Redesigning a minibinder against a Knr4/Smi1-like protein

The target is a Knr4/Smi1-like domain-containing protein from Sphingomonadales.

Target sequence: MGVSDRYVGWKKQQLRWFNSPDGRQYGGACQTSVENLEKRYSISIPLDFKEYLLKAVPGSGTDLMDNDYFDWWPIDRIKNIPDEYEHEINNPEIAESAPKYLFFADYLIWCWAWAICCDVGPNYGKVVVIDGNDRFVADSFDAFVDMALTDVDALS

Starting binder: PSEEEEKKAEKIADIIKSLYKKGKYKEEPIREEQMEVVESDLEYVAEEADPELKEKIEIALEQIEEIKEEKQ

Co-folded model of the target and the binder:
Amino acid sequence: MGVSDRYVGWKKQQLRWFNSPDGRQYGGACQTSVENLEKRYSISIPLDFKEYLLKAVPGSGTDLMDNDYFDWWPIDRIKNIPDEYEHEINNPEIAESAPKYLFFADYLIWCWAWAICCDVGPNYGKVVVIDGNDRFVADSFDAFVDMALTDVDALS
Amino acid sequence: PSEEEEKKAEKIADIIKSLYKKGKYKEEPIREEQMEVVESDLEYVAEEADPELKEKIEIALEQIEEIKEEKQ
Repeated sequence: MGVSDRYVGWKKQQLRWFNSPDGRQYGGACQTSVENLEKRYSISIPLDFKEYLLKAVPGSGTDLMDNDYFDWWPIDRIKNIPDEYEHEINNPEIAESAPKYLFFADYLIWCWAWAICCDVGPNYGKVVVIDGNDRFVADSFDAFVDMALTDVDALS
Repeated sequence: PSEEEEKKAEKIADIIKSLYKKGKYKEEPIREEQMEVVESDLEYVAEEADPELKEKIEIALEQIEEIKEEKQ
């Protein structure tokens, strides 16, 4: 079962998105948008996160908070760490390749945010939380989604 | 409101208080739509909350209003 199938089940529980009246397509960005994001930051997006972007990422104007107060970003909102975050990253392992991380969601009112490592190497595909105690919280986007569905408090 | 909803409201009121006291919100790209969702949920819970929870929520709502004014 891929990320998009789990995301559909998760979306049914998080009614805020699903109730948009604007005719938003059921998630997912076009292939060109994903390719442009890779070019913009000179990255290789991990396959599980790319599947999410292609099949499930929210459309513009539908990036409403879910019932656990995660605000999942549409693809045109996604930025790398330096473009979005002006403070120093206080974990040297993350900071070393910060331009290769993509933020994809935040909690509540940007109380903290999550980013995925797109730098090929030992941390490729891992998810971090940026909250002032910057640290790894999941080994992959799939694991992050599973945790969001089963134990949301573990992600912060 | 259910017990779960009251627990979530207390948690987010505490988080807002911490965010507000640290001043971190001044530099973060907070969207007005995020604040409106949070205000609506807090107001819903506060209507029938016991006095202790209601006071915490009302403080958080004041803090959100000050954030909104600063970001205008």

Nothing here is measured in a lab: the structures and the effect of every change are computed predictions.

The first step is I15L/I30N/V37Y. The binder's I15, in helix 1, rests on target Y107, L108 and C111, its loop residue I30 on target I109, and V37, in helix 2, on target M65. The variant shows far poorer predicted binding, and no reliable pose emerges. Reshaping several hydrophobic contacts at once may be too much, but no single substitution can be blamed.

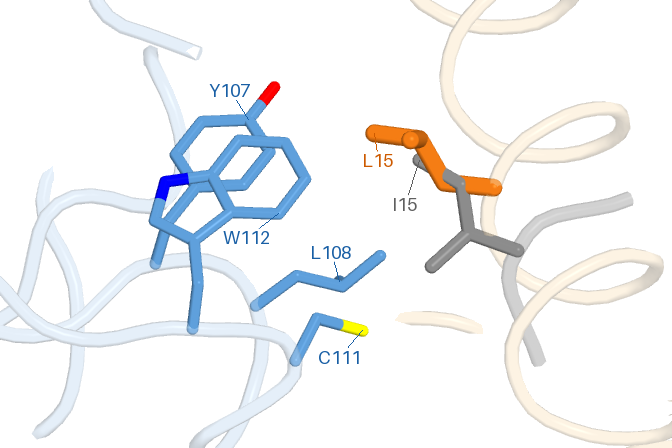
I15L beside target Y107, L108, C111 and W112, with the old side chain gray, the new one orange and target residues blue. The close-ups each come from a single predicted structure, whose polar contacts are dashed; the text goes by what most predictions agree on, which may be fewer bonds.

Next comes I12A/K24Y/V37I. I12, in helix 1, lies against target Y69 and L108, loop residue K24 hydrogen-bonds to the target's C111 backbone, and V37 meets M65. With these applied, binding should strengthen, so this becomes the working design. A12 and I37 keep the same partners, Y24 has no stable one, and binder K8 trades a backbone bond to target N67 for contact with D68. These contacts don't clearly explain the gain.

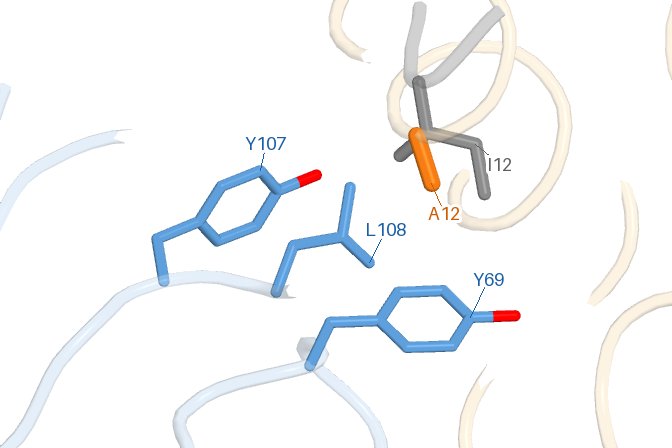
I12A with target Y69, Y107 and L108.

In K8E/E27V/E28I, the original K8 (helix 1) forms a salt bridge with target D68, while in the loop E27 touches target H87, and E28 bonds to H87 and leans on W110. This variant is predicted to be a much weaker binder than the working design, with no trustworthy pose. Putting a negative charge beside D68 is one plausible cause.

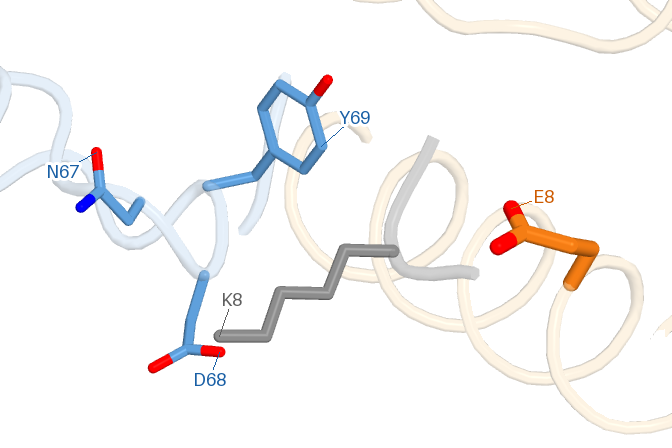
K8E, overlaid on the earlier pose, with target N67, D68 and Y69.

L19F/K21D changes helix 1, where L19 touches target I109 and K21 has no lasting partner. My read of the prediction is a probable gain in affinity, and both substitutions carry forward. F19 spans target I109, W110 and C111, binder V38 also reaches I109, and D21 stays clear. The ring likely covers this hydrophobic patch better than leucine, though it isn't tested alone.

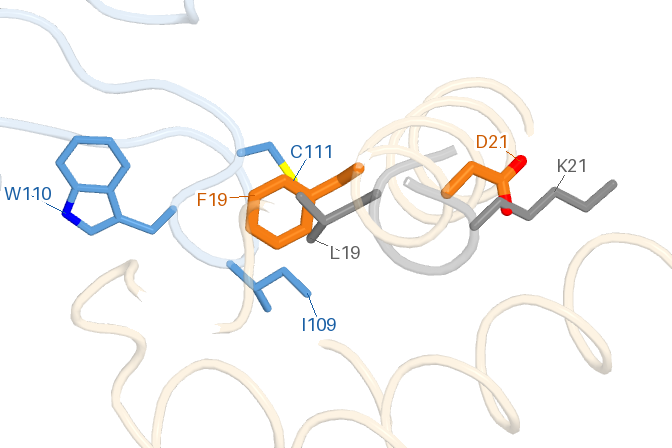
L19F/K21D with target I109, W110 and C111.

Now take Q34N/M35V/Q63N. In helix 2, Q34 hydrogen-bonds to target D71, D106 and the L108 backbone, and M35 touches I109. Q63, in helix 3, is away from the target. The resulting binder is expected to engage less tightly than the working design. V35 still meets I109, but N34 keeps only the D71 hydrogen bond. Asparagine is a carbon shorter and probably cannot reach the other partners.

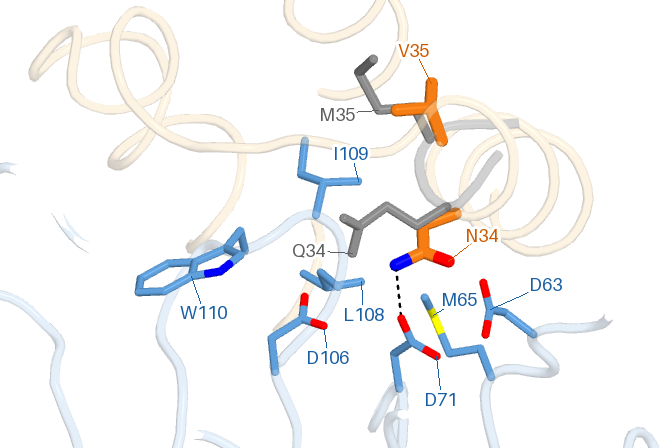
Q34N/M35V with target D63, M65, D71, D106, L108, I109 and W110.

I15V/E28D/R31S alters I15, on the target's Y107, L108, C111 and W112, E28, on H87 and W110, and loop residue R31, near the like-charged target R77. Here the substitutions lower predicted binding. V15 retains its partners, D28 keeps H87 but loses W110, and S31 makes no regular contact. Reduced hydrophobic coverage may outweigh any relief from charge repulsion.

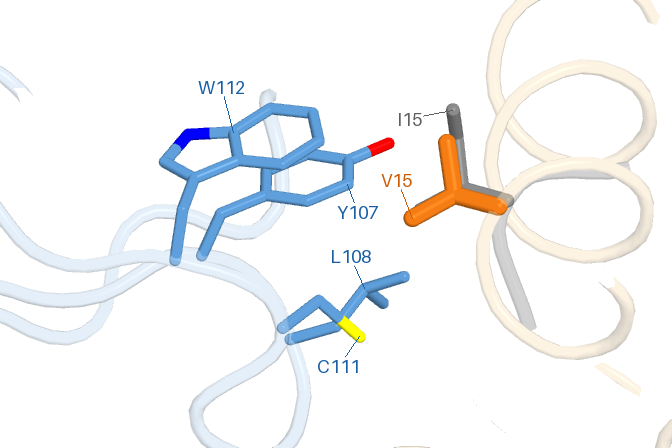
I15V with target Y107, L108, C111 and W112.

Y24S/L42E replaces residues that only graze the target, Y24 at H87 and L42 (helix 2) at Y69. The variant shows much poorer computed binding and finds no dependable pose. Such light contacts don't account for this. L42 may support the binder's own core, where a charge would be costly.

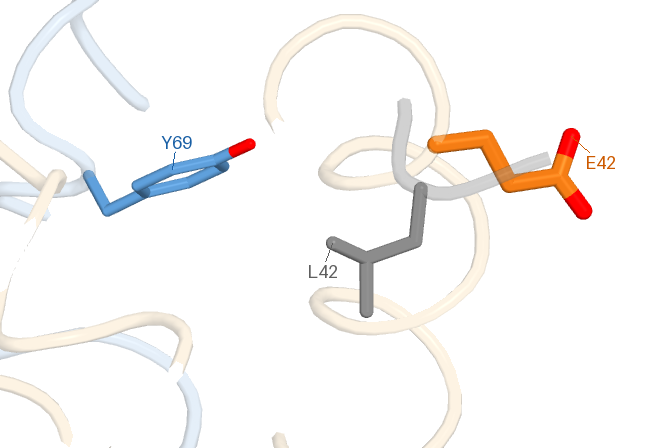
L42E, overlaid on the earlier pose, with target Y69.

In A12S/E27D/E28D, A12 starts against target Y69 and L108, E27 against H87, and E28 against H87 and W110. When these are applied, binding should weaken. S12 loses Y69, D27 moves to target E86, D28 only brushes its neighbors, and binder P29 comes off W110. Shorter acids in the loop and a hydroxyl on a hydrophobic surface could both contribute.

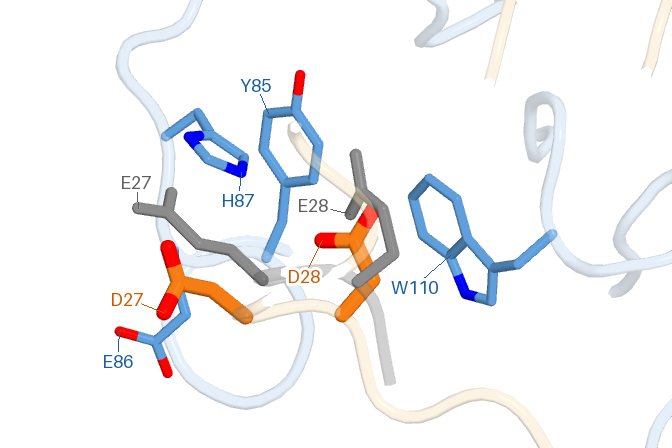
E27D/E28D with target Y85, E86, H87 and W110.

K11L/F19Y/E27V involves K11 in helix 1, salt-bridged to target D153, along with F19 on the I109 patch and E27 on H87. Against the working design, it is modelled as a far weaker binder. L11 gives up the bridge, V27 shifts to W110, and Y19 keeps its partners while adding a hydrogen bond to the I109 backbone. Burying that hydroxyl may cost more than the bond returns, though the other substitutions could be responsible.

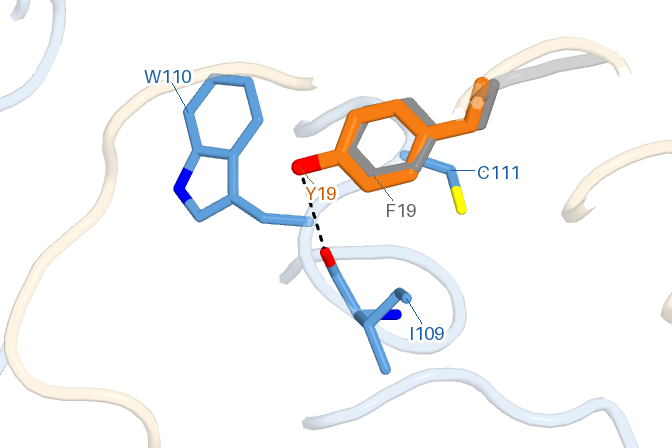
F19Y with target I109, W110 and C111.

K11H/Q34K/V38A changes K11 with its bridge to target D153, Q34 with its hydrogen bonds, and V38 (helix 2), which sits among target M65, L108 and I109. My read is a probable large loss in predicted affinity, with no credible pose. Lysine cannot accept hydrogen bonds as glutamine can, and alanine would likely leave a gap at 38.

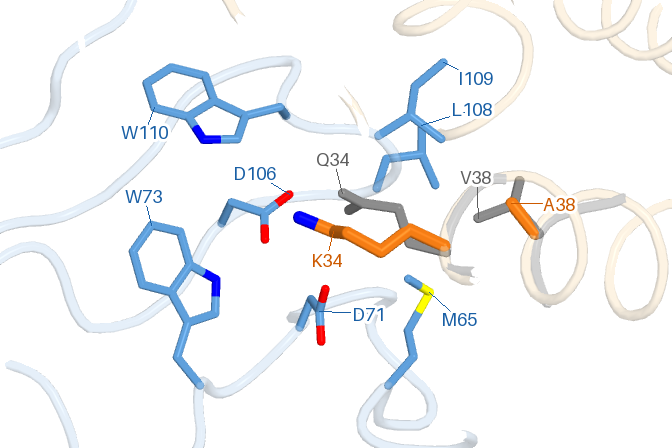
Q34K/V38A, overlaid on the earlier pose, with target M65, D71, W73, D106, L108, I109 and W110.

For A12M/P29L/I37R, the existing contacts are A12 on target Y69 and L108, loop residue P29 on E84 and W110, and I37 on M65. This binder should engage about as tightly as the working design, which stays. M12 keeps its partners, and R37 adds a salt bridge to target D63 and bonds to the M65 and D66 backbone. Meanwhile L29 loses W110 and the loop lets go of H87, so gains and losses may cancel.

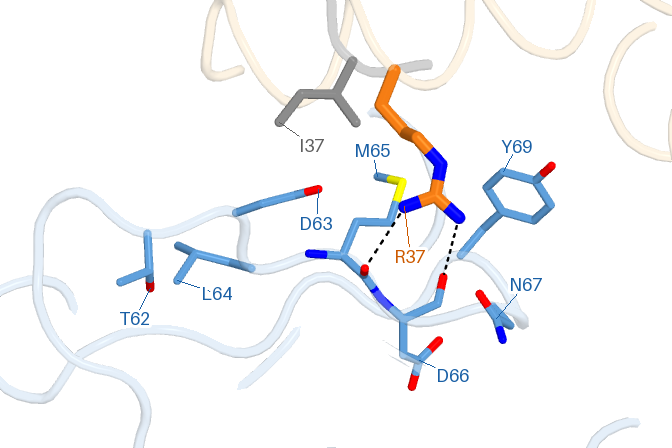
I37R with target T62, D63, L64, M65, D66, N67 and Y69.

A12I/Y24K/I37V restores the starting residues where A12 meets target Y69 and L108, Y24 skims H87, and I37 meets M65. Here the reversal keeps predicted binding about steady, and it isn't adopted. I12 and V37 hold the same partners, and K24 bonds to the target's D131 backbone. The earlier gain apparently matters little once F19 and D21 are present.

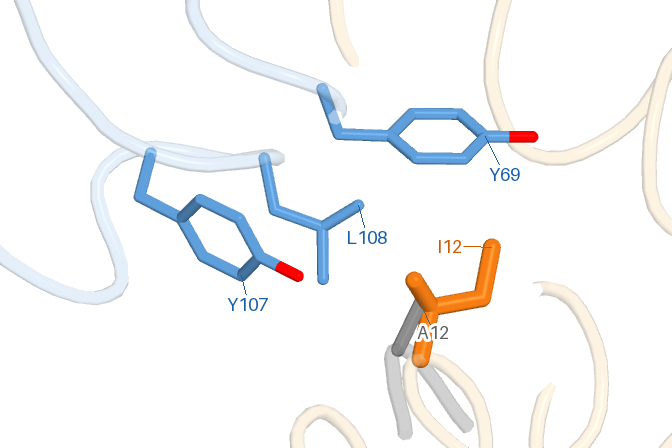
A12I with target Y69, Y107 and L108.

M35V/E58N pairs M35, on target I109, with E58, a helix 3 residue off the interface. The variant shows essentially unchanged predicted binding and is set aside. V35 still touches I109, so a small hydrophobic side chain seems sufficient. That also points toward Q34N as the cause of the loss with Q34N/M35V/Q63N.

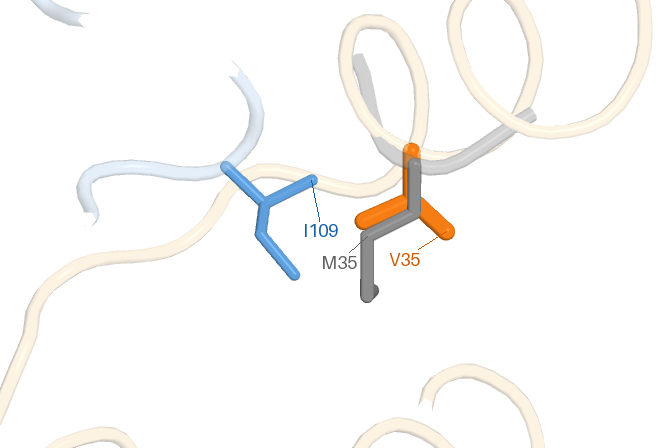
M35V with target I109.

In K22S/E33K, K22 (helix 1) has no consistent partner and E33 (helix 2) just grazes target T62. With both applied, binding should persist much as before, and the working design stands. K33 brushes target G61 and D63 without forming a salt bridge, probably too peripheral for its charge to matter.

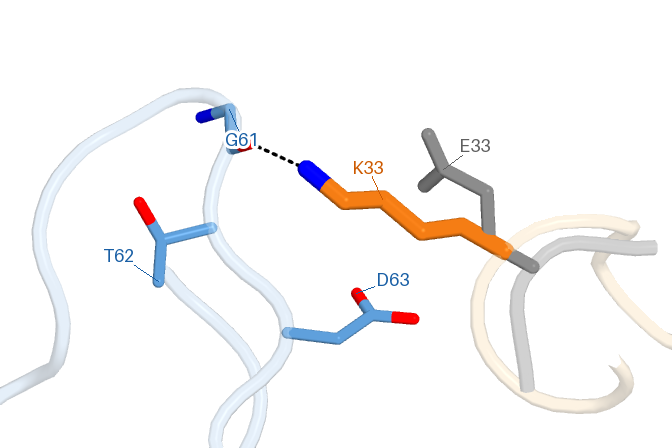
E33K with target G61, T62 and D63.

K8N/A12V/V38L changes K8 at target D68, A12 at Y69 and L108, and V38 at M65, L108 and I109. The model makes this a far weaker binder, and its pose shifts. N8 loses D68, L38 swaps M65 for Y69, binder I16 leaves L108, and binder D41 loses its salt bridge to target R16. Since position 12 accepts larger residues in other steps, crowding by L38 and the loss of K8 are the likelier causes.

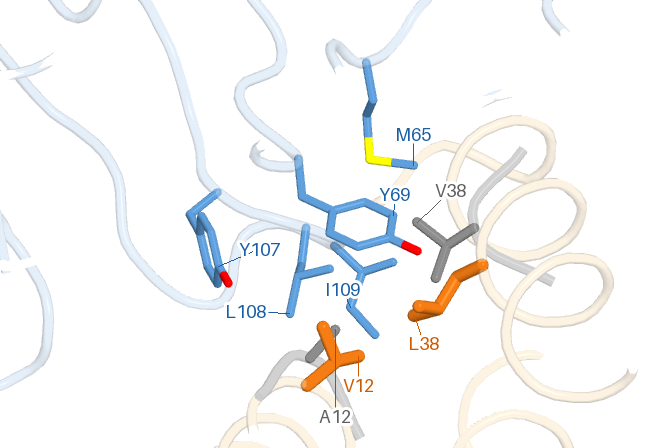
A12V/V38L with target M65, Y69, Y107, L108 and I109.

K8E/F19M/M35K replaces K8, paired with target D68, and F19 and M35, which both cover target I109. I read the prediction as a probable steep drop in affinity. E8 faces D68 with the same charge, M19 retains only C111, and K35 loses touch with the target. Repulsion and an uncovered I109 probably add up.

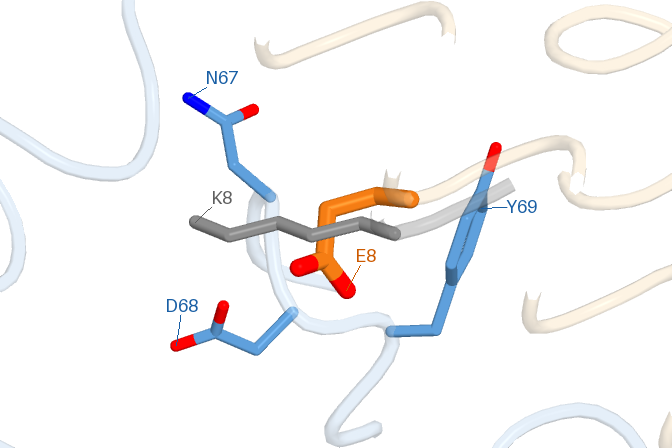
K8E with target N67, D68 and Y69.

F19W/Q34H puts new rings at F19, on target I109, W110 and C111, and at Q34, bonded to D71, D106 and L108. The binder bearing them is predicted to engage far less tightly. W19 loses W110, H34 loses D106 despite a new bond to the target's D63 backbone, and binder I30 and V38 come off I109. The added bulk may pry the surfaces apart.

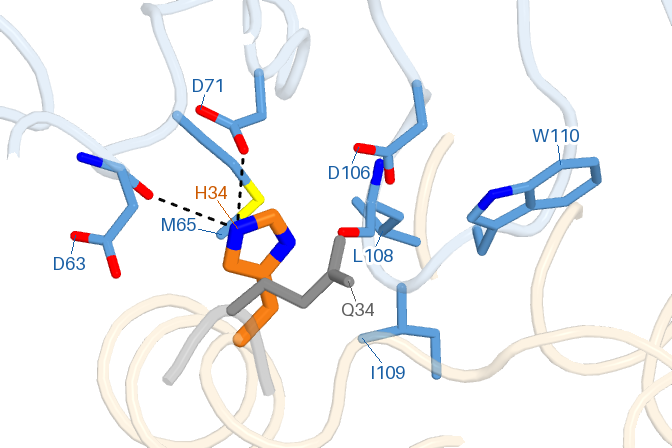
Q34H with target D63, M65, D71, D106, L108, I109 and W110.

P1S/E28V/M35V changes the free N-terminal P1, E28 at target H87 and W110, and M35 at I109. Here the substitutions raise predicted binding, and all enter the working design. V28 gives up the H87 bond and nestles against target Y85 and W110, while binder Y24 now bonds to Y85 and the G132 backbone. With S1 off the interface and M35V seemingly neutral earlier, V28 is the likeliest contributor, plausibly because it suits those aromatic rings. The similar E28I came with K8E and E27V, which may have masked its effect.

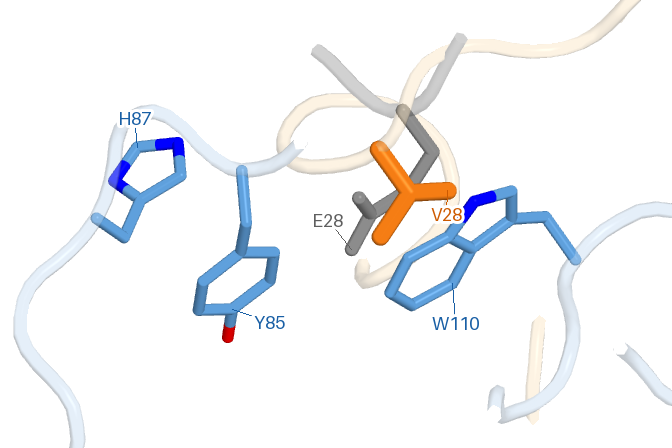
E28V with target Y85, H87 and W110.

K11I/E27N/D41E alters K11 at target D153, E27 at H87, and D41 (helix 2), which bridges to R16 and hydrogen-bonds to Y69. The variant shows about the same predicted binding and isn't kept. N27 holds H87, E41 keeps R16 but drops the Y69 bond, and I11 loses D153. The K11 bridge thus looks dispensable, and its loss is unlikely to explain the earlier drops alone.

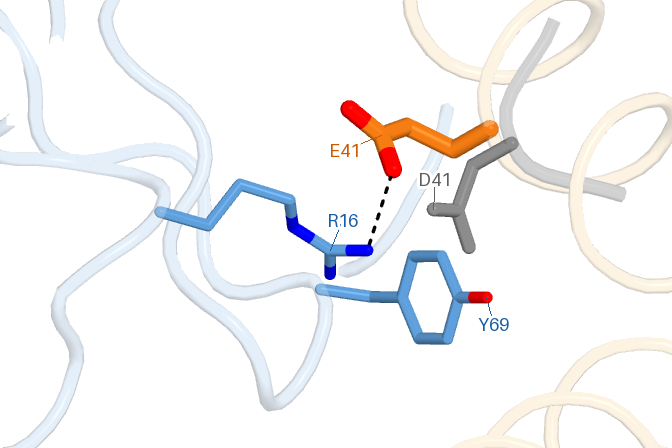
D41E with target R16 and Y69.

The best design overall carries P1S/I12A/L19F/K21D/K24Y/E28V/M35V/V37I. It is predicted to bind far better than the starting binder, with a confidently modelled interface.

Final binder: SSEEEEKKAEKAADIIKSFYDKGYYKEVPIREEQVEIVESDLEYVAEEADPELKEKIEIALEQIEEIKEEKQ

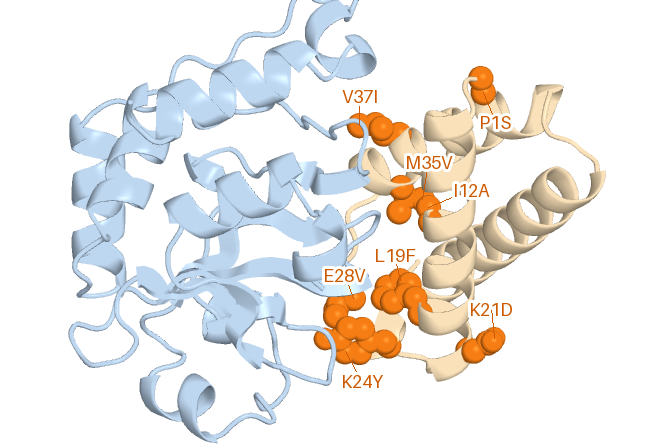
The final complex, with the target pale blue, the binder pale orange and side chains that differ from the start as orange spheres.

The predictions favor close hydrophobic coverage of the target's Y107 to W112 stretch, using isoleucine at binder positions 15 and 16, phenylalanine at 19, and valine at 38, with valine or methionine at 35. In the loop, they favor V28 against target Y85 and W110, with Y24 bonding alongside. The preferred polar anchors are binder Q34 at target D106 and the L108 backbone, K8 at D68, and an acid at 41 facing R16. Binder positions 11, 12, 33 and 37 appear more forgiving.

Because the substitutions come in groups, the cautions are inferences. The predictions disfavor replacing Q34, K8 or F19, resizing V38, shrinking I15, valine at 27, aspartate at 28, and charges at 35 or 42. Extra hydrogen bonds alone do not reliably improve predicted binding, so preserve the hydrophobic fit first.